# A minibinder interface on a Deinococcus RimI-like acetylase

The surface covered by the binder combines a basic helical edge, hydrophobic loops and several strand residues. It belongs to a ribosomal protein S18 acetylase RimI-like enzyme from Deinococcus. The 63-residue binder lays helix 1 across this surface, with support from the following loop and helices 2 and 3. All structures and effects described here come from computation, not experiment.

Target sequence: MPDLTLTTGDVDAASAVLIAAATALEARSEPLWPPATLTPERLLKHYPAASWRVAWQGGRAAACMSLQDRDLLFWPEDAPGTALYLHKLAVHPDAQGRGLSGWMLDRAVQEGREHGLAALKLDTATARPKLCALYESYGFQRVAERRVLGFDVTLYTLDLR

Starting binder: MSELELMVFLFEKQVDNYVLTNEEKKDLIREFMREFRKKYSAEELNKALAEFFPKEMAEILAE

Here is the predicted structure of the unmutated complex.
């Protein structure tokens, strides 16, 4: 995909991608995230601006994700410097079908390796089989299924060593 | 941030990842309260939860 670039810190662009993706899923009766929780102010409450990555194609925000260096909810025992923790991976509806999910995951893998990290880690709801299949097809290993704070989640790890 | 406040913050972050009815959200909050009542008083829990879920806590306490 020759016209893709990646930026860091653009929470407004990430919000726009997330709201568009969530709205399209809601319109297809496949809701994922409530759009009201995806405003820039709400995202910043939980995800520092520096954690946001946005892919740009033809001057348009096409995909986003958050990459953090800790996840205290799902991996509270991980030491600092162990892994990169991915959240909120989304592709703008107008950019779907172009392999952008894989391109974004490749960028996360590249970043983790450049920082000498052992793993890329994420969680997803156990009852979201399309998301589980996406991560497993990319090569993530299912390492646990847990009930955390009333939520049933599946934990995934991708070895970067 | 106190340990309880951190747990409520992480709980709110997770709640935001789901499309929930008002009653489903309140049920999750009640489950949080039951679990953490083992370690914290009702007053401590009500205060911390009201900071992050003011509307939902007002409704729960009015019941």
């Amino acid at each position: 995909m020759p016209d893709l670039t990646l930026t860091t810190g653009d929470v407004d662009a990430a919000s726009a991608v997330l709201i568009a993706a969530a709205t399209a899923l809601e319109a297809r009766s496949e809701p994922l995230w409530p759009p009201a929780t995806l405003t820039p102010e709400r995202l910043l409450k939980h995800y520092p601006a520096a954690s946001w990555r946005v892919a740009w194609q033809g001057g348009r925000a096409a995909a986003c994700m958050s990459l953090q260096d800790r996840d205290l909810l799902f991996w509270p025992e991980d030491a600092p410097g162990t892994a990169l923790y991915l959240h909120k991976l989304a592709v703008h509806p107008d950019a779907q079908g172009r392999g952008l999910s894989g391109w974004m995951l490749d960028r996360a893998v590249q970043e983790g390796r450049e920082h000498g990290l052992a793993a890329l880690k994420l969680d997803t709801a156990t009852a979201r089989p399309k998301l589980c299949a996406l991560y497993e097809s990319y090569g993530f290993q299912r390492v646990a299924e847990r009930r955390v704070l009333g939520f049933d989640v599946t934990l995934y790890t991708l070895d970067l060593r | 941030m106190s340990e309880l406040e951190l747990m409520v913050f992480l709980f709110e972050k997770q709640v935001d990842n789901y499309v929930l009815t008002n009653e489903e959200k309140k049920d999750l909050i009640r489950e949080f309260m039951r679990e953490f009542r083992k370690k914290y008083s009702a007053e401590e829990l009500n205060k911390a939860l009201a900071e992050f879920f003011p509307k939902e806590m007002a409704e729960i306490l009015a019941e």

Every mutation is in the binder and is made on the current lead, the best design so far, which is initially the starting binder.

## Helix 1 and the target's hydrophobic loops

In trial 1, the Gln14Glu variant is predicted to bind the target better, and it becomes the current lead. Like the glutamine, this helix 1 glutamate packs against target Leu73, Phe74 and Phe151. It also brings a negative charge near target Asp123, normally an unfavorable arrangement, so the contacts do not explain the gain.

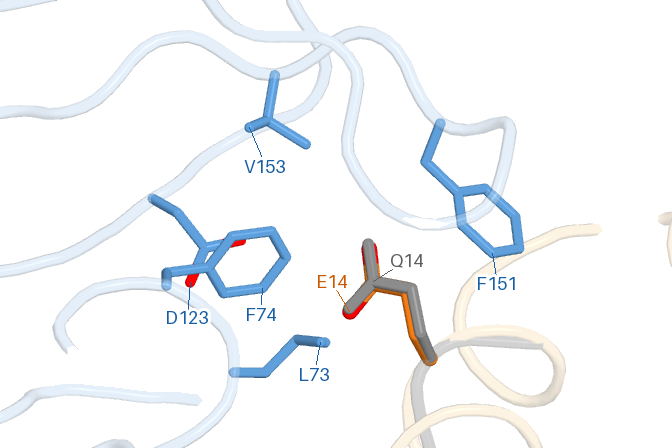
Gln14Glu beside target Leu73, Phe74, Asp123 and Phe151, with the old side chain gray, the new one orange and target residues blue. In every panel, a dashed line is a polar contact in that particular model; some don't hold up in repeat predictions, and the text doesn't count them.

In trial 2, the Phe9Leu + Glu12Pro + Asp16Asn form is predicted to perform far worse than the current lead. No reliable binding arrangement emerges. In the lead, Phe9 rests on target His46, Glu12 forms salt bridges with target Arg42 and Lys45, and Asp16 pairs with Arg42. Removing both acids and placing proline within helix 1 could each contribute.

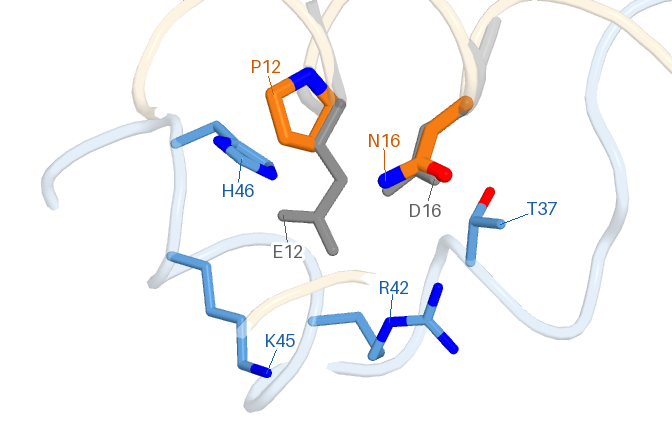
Asp16Asn and Glu12Pro with target Thr37, Arg42, Lys45 and His46.

Trial 3, Leu6Lys + Phe9Trp + Leu10Ile in helix 1, amounts to a neutral change in predicted binding and is not kept. Leu6 only grazes target Leu72, and lysine finds no lasting partner. Trp9 retains the contact with target His46, adding packing and a backbone hydrogen bond at Lys45, while Ile10 covers target Leu72 and Leu73 as leucine does. These positions appear to allow some variation, although opposing effects could cancel.

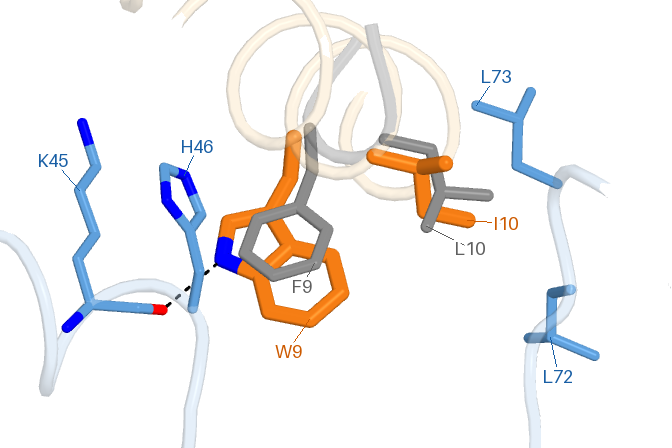
Phe9Trp and Leu10Ile with target Lys45, His46, Leu72 and Leu73.

In trial 4, the Phe9Leu + Phe11Asn + Glu31Asp variant is expected to bind far more weakly. Leu9 still reaches target His46, but Asn11 keeps only Leu149 of the target Leu149 and Phe151 pair that phenylalanine covers. Binder Glu14 and Val15 also lose Phe151, and in helix 2 the shorter Asp31 gives up the salt bridge to target Arg147. Poorer burial of Phe151 is a plausible cause, though no mutation is isolated.

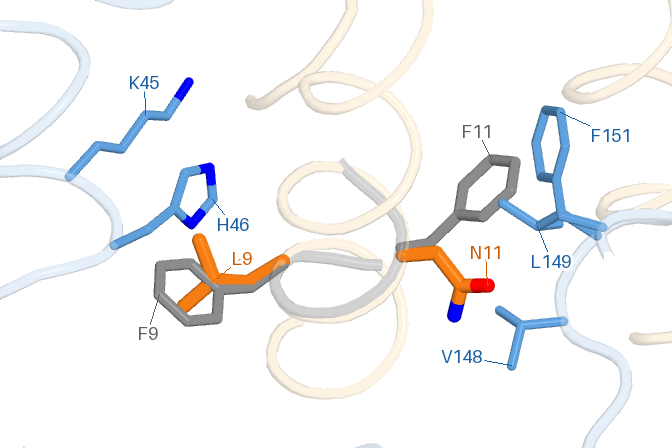
Phe11Asn and Phe9Leu with target Lys45, His46, Leu149 and Phe151.

## Helix 1 and the target's basic edge

In trial 5, the modelled Phe9Gln + Glu12His + Tyr18Val form performs worse than the current lead. Gln9 trades packing on target His46 for a hydrogen bond to the Lys45 backbone. His12 still hydrogen bonds to His46 but forms neither salt bridge. In the binder's loop, Val18 keeps target Phe151 but loses the tyrosine's contacts with Ala125 and Arg128. Lost charge and lost aromatic surface may both matter.

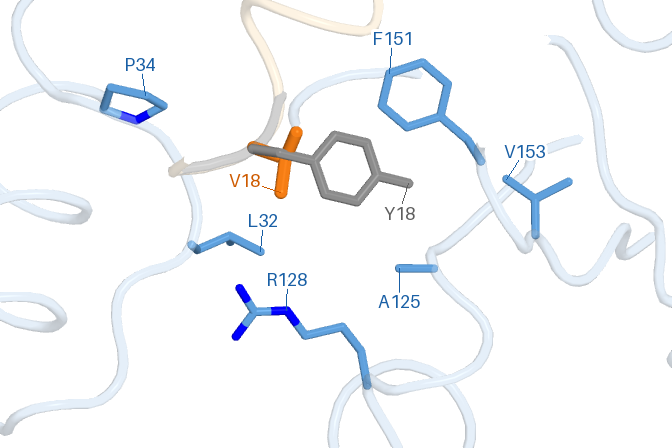
Tyr18Val with target Ala125, Arg128 and Phe151.

Trial 6, Glu12Asp, is computed to be neutral, and glutamate stays. The shorter acid loses the salt bridge to target Arg42 and the packing on His46, yet preserves the Lys45 salt bridge and the His46 hydrogen bond. Those two interactions may be enough at this position.

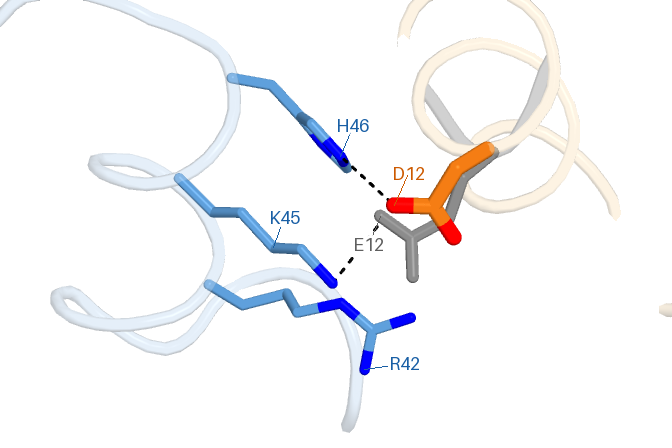
Glu12Asp with target Arg42, Lys45 and His46.

In trial 7, the Val15Gly + Asp16Phe + Glu31Asp variant is predicted to bind far worse. The model yields no dependable complex. In the lead, Val15 touches target Phe151, Asp16 engages Thr37 and Arg42, and Glu31 pairs with Arg147. Glycine may loosen helix 1 and phenylalanine cannot replace a charge pair, but the individual effects are unresolved.

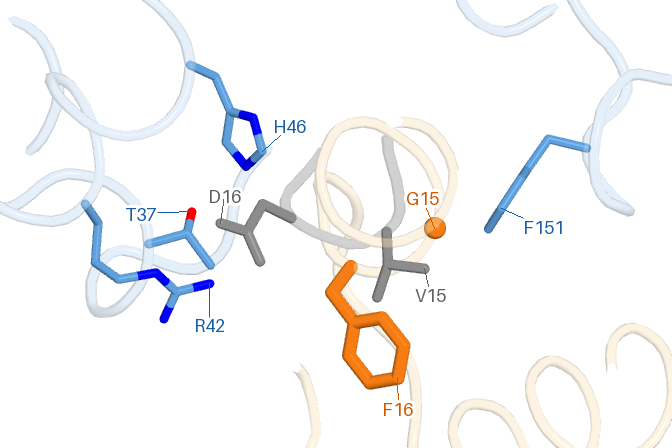
Asp16Phe and Val15Gly with target Thr37, Arg42 and Phe151.

In trial 8, the Phe11Tyr + Glu12Gln + Lys13Gln form falls far below the current lead in predicted binding. Tyr11 preserves the ring's packing and adds a hydrogen bond to the target Leu149 backbone. Gln12 replaces two salt bridges with a hydrogen bond to target Lys45. Gln13 stays against target His46 and Tyr47 but lacks the lysine's hydrogen bond to Gln68. Neutralizing two charges may outweigh the added bond.

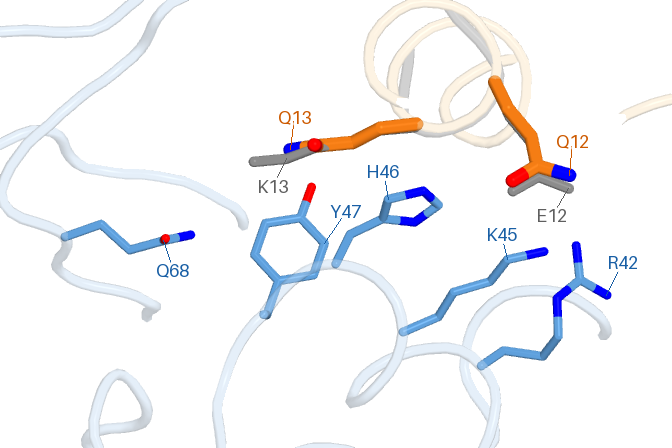
Glu12Gln and Lys13Gln with target Arg42, Lys45, His46, Tyr47 and Gln68.

## The end of helix 1 and neighboring contacts

Trial 9, Lys13Arg + Asn17Ser + Val19Pro, is a predicted improvement, and all three mutations join the current lead. Arg13 keeps the packing on target His46 and Tyr47 and exchanges the Gln68 hydrogen bond for a salt bridge with Asp71. Ser17, ending helix 1, retains the hydrogen bond to target Lys88 but loses a backbone bond with Arg128. In the loop, Pro19 contacts target Pro31 and Leu32, whereas valine contacts Pro31, Trp33 and Pro34. The new charge pair or a stiffer loop could help, but neither is tested alone.

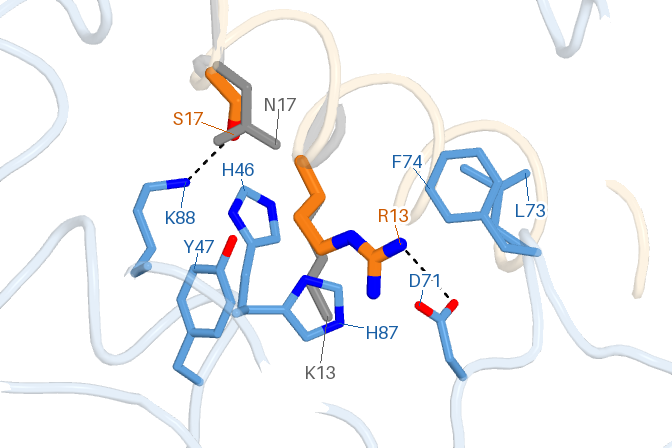
Lys13Arg and Asn17Ser with target His46, Tyr47, Asp71 and Lys88.

In trial 10, the Ser17Phe variant is expected to bind less well. The ring touches target Thr37, Leu38, Leu43, Tyr47 and Lys88, but cannot make the serine's hydrogen bond to Lys88. Binder Glu12 also loses its Arg42 salt bridge and some packing. Despite the extra contact, this site seems better suited to a small polar residue.

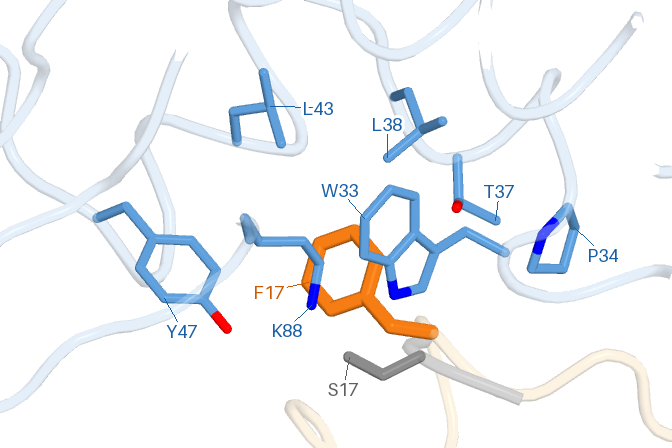
Ser17Phe with target Thr37, Leu38, Leu43, Tyr47 and Lys88.

In trial 11, the computed performance of Leu10Ile + Leu28Trp + Phe36His is far below that of the current lead. No credible docked structure results. In the lead's helix 2, Leu28 lies against target Gly150 and Phe151, and Phe36 against Leu149. Because Ile10 keeps its Leu72 and Leu73 contacts in the neutral trial 3, the bulky tryptophan and the more polar histidine are the likelier causes.

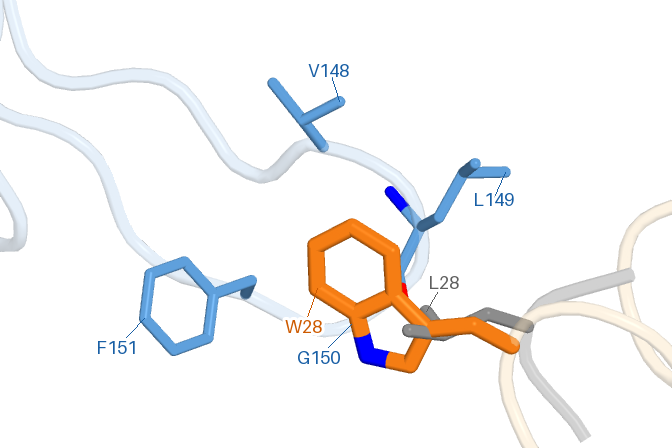
Leu28Trp with target Leu149, Gly150 and Phe151.

Trial 12, Leu10Met + Asp16Trp + Pro19Tyr, is a large predicted setback. Met10 keeps target Leu73 but loses Leu72. Trp16 lies on target Thr37 and Arg42 without the aspartate's backbone hydrogen bond or salt bridge. Tyr19 extends the proline's contacts to target Glu26, Trp33 and Pro34, hydrogen bonding to Glu26 and the Trp33 backbone. Any benefit in the loop apparently fails to offset losses along helix 1.

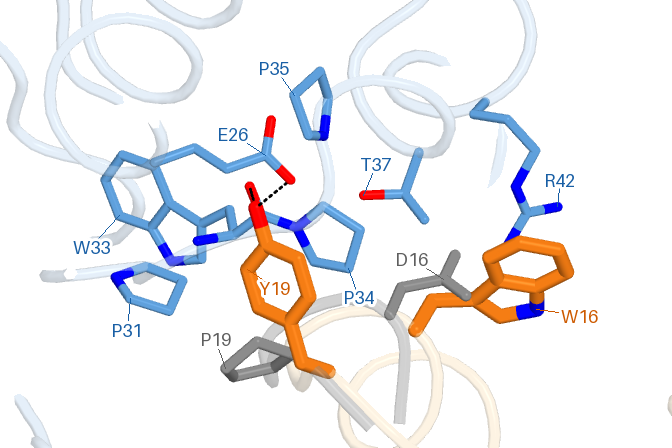
Pro19Tyr and Asp16Trp with target Glu26, Pro31, Trp33, Pro34, Thr37 and Arg42.

In trial 13, the Arg13Tyr variant is predicted to bind far more weakly. Tyrosine still packs on target His46 and Tyr47, and hydrogen bonds to the latter, but the Asp71 salt bridge disappears. Binder Glu12 again loses its Arg42 pairing and some packing. Since lysine also serves here without that Asp71 bridge, the preference may be for a long, flexible, basic side chain generally.

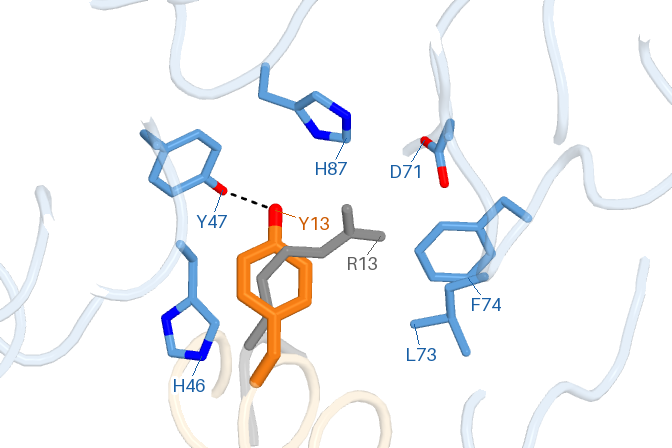
Arg13Tyr with target His46, Tyr47 and Asp71.

In trial 14, the modelled Asp16Pro form performs far worse than the current lead. Proline still touches target Thr37, but the backbone hydrogen bond there and the salt bridge to Arg42 are gone. It lacks both a charge and an amide hydrogen, and may also distort helix 1.

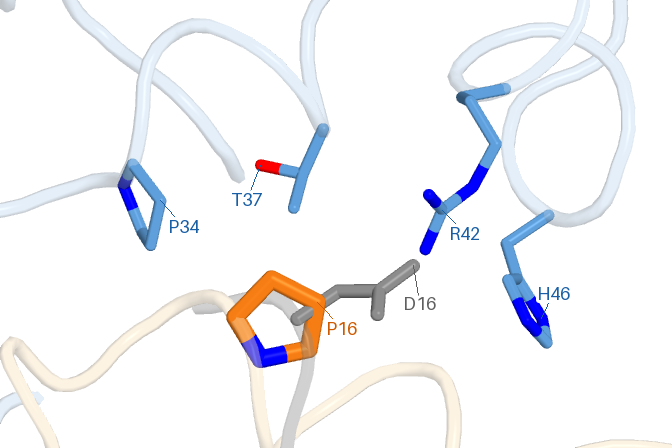
Asp16Pro with target Thr37 and Arg42.

## Helix 2 beside target Arg147

Trial 15, Glu31Ser, leaves predicted binding about the same and is not adopted. Serine makes no persistent target contact, so the salt bridge to target Arg147 is lost, as is the one between binder Glu12 and target Arg42. Neither appears essential.

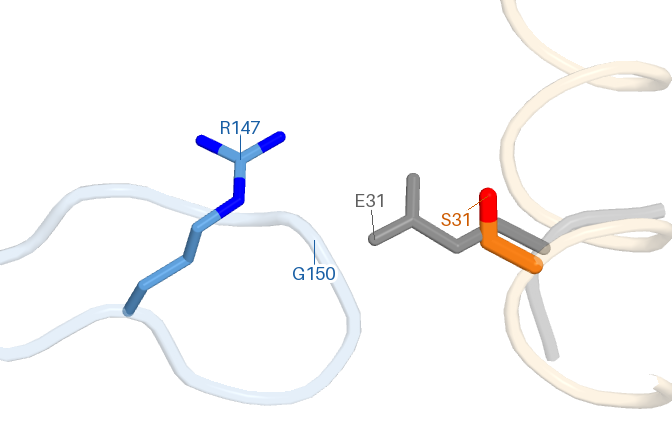
Glu31Ser with target Arg147 and Gly150.

In trial 16, the Glu31Phe variant is expected to bind far worse. The ring packs on target Leu149 in place of the Arg147 pairing. Binder Glu12 loses its Arg42 bridge and His46 packing, and Pro19 loses target Leu32. Since serine is tolerated, the missing charge is an unlikely explanation, and the bulky ring may instead shift how the binder sits.

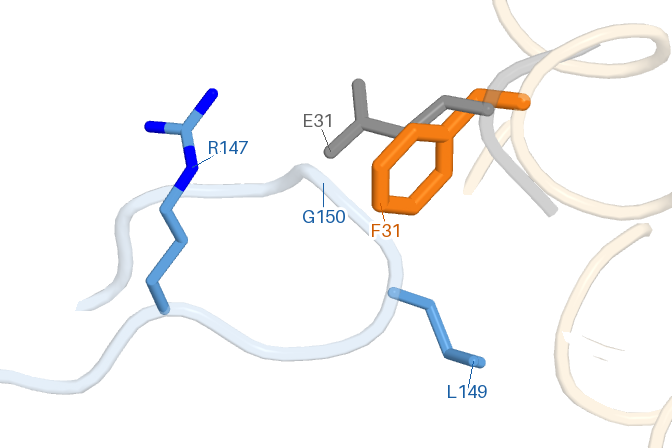
Glu31Phe with target Arg147, Leu149 and Gly150.

## The complete interface

The best design overall comes from trial 9 and carries Lys13Arg + Gln14Glu + Asn17Ser + Val19Pro. It is predicted to bind better than the starting binder, with a confidently modelled interface.

Final binder: MSELELMVFLFEREVDSYPLTNEEKKDLIREFMREFRKKYSAEELNKALAEFFPKEMAEILAE

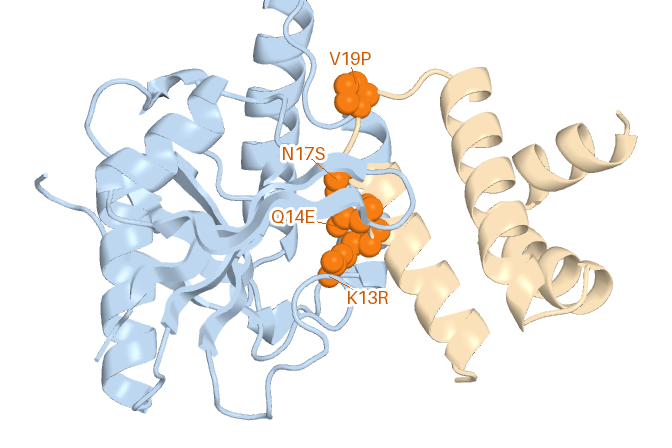
The final complex, with the target pale blue, the binder pale orange and side chains that differ from the start shown as orange spheres.

The predictions favor a helix 1 that carries well-placed polar groups: an acid at position 12 for target Lys45 and His46, aspartate at 16 for Thr37 and Arg42, a long basic residue at 13 near Asp71, and a small hydrogen-bonding residue at 17 for Lys88. Glutamate is preferred to glutamine at 14, for reasons that remain unclear.

The favored designs also cover the target's hydrophobic loops. Binder Leu10 meets Leu72 and Leu73, Pro19 meets Pro31 and Leu32, and Phe11, Val15, Tyr18, Leu28, Phe32 and Phe36 surround Leu149 and Phe151. Evidence for these positions comes only from combined mutations or from the modelled contacts. Position 31 accepts glutamate or serine.

The predictions argue against proline at 16, against aromatic rings at 13, 17 and 31, and, less directly, against removing the acid at 12. On this surface, a larger side chain that adds contacts at the expense of a polar interaction tends to weaken predicted binding.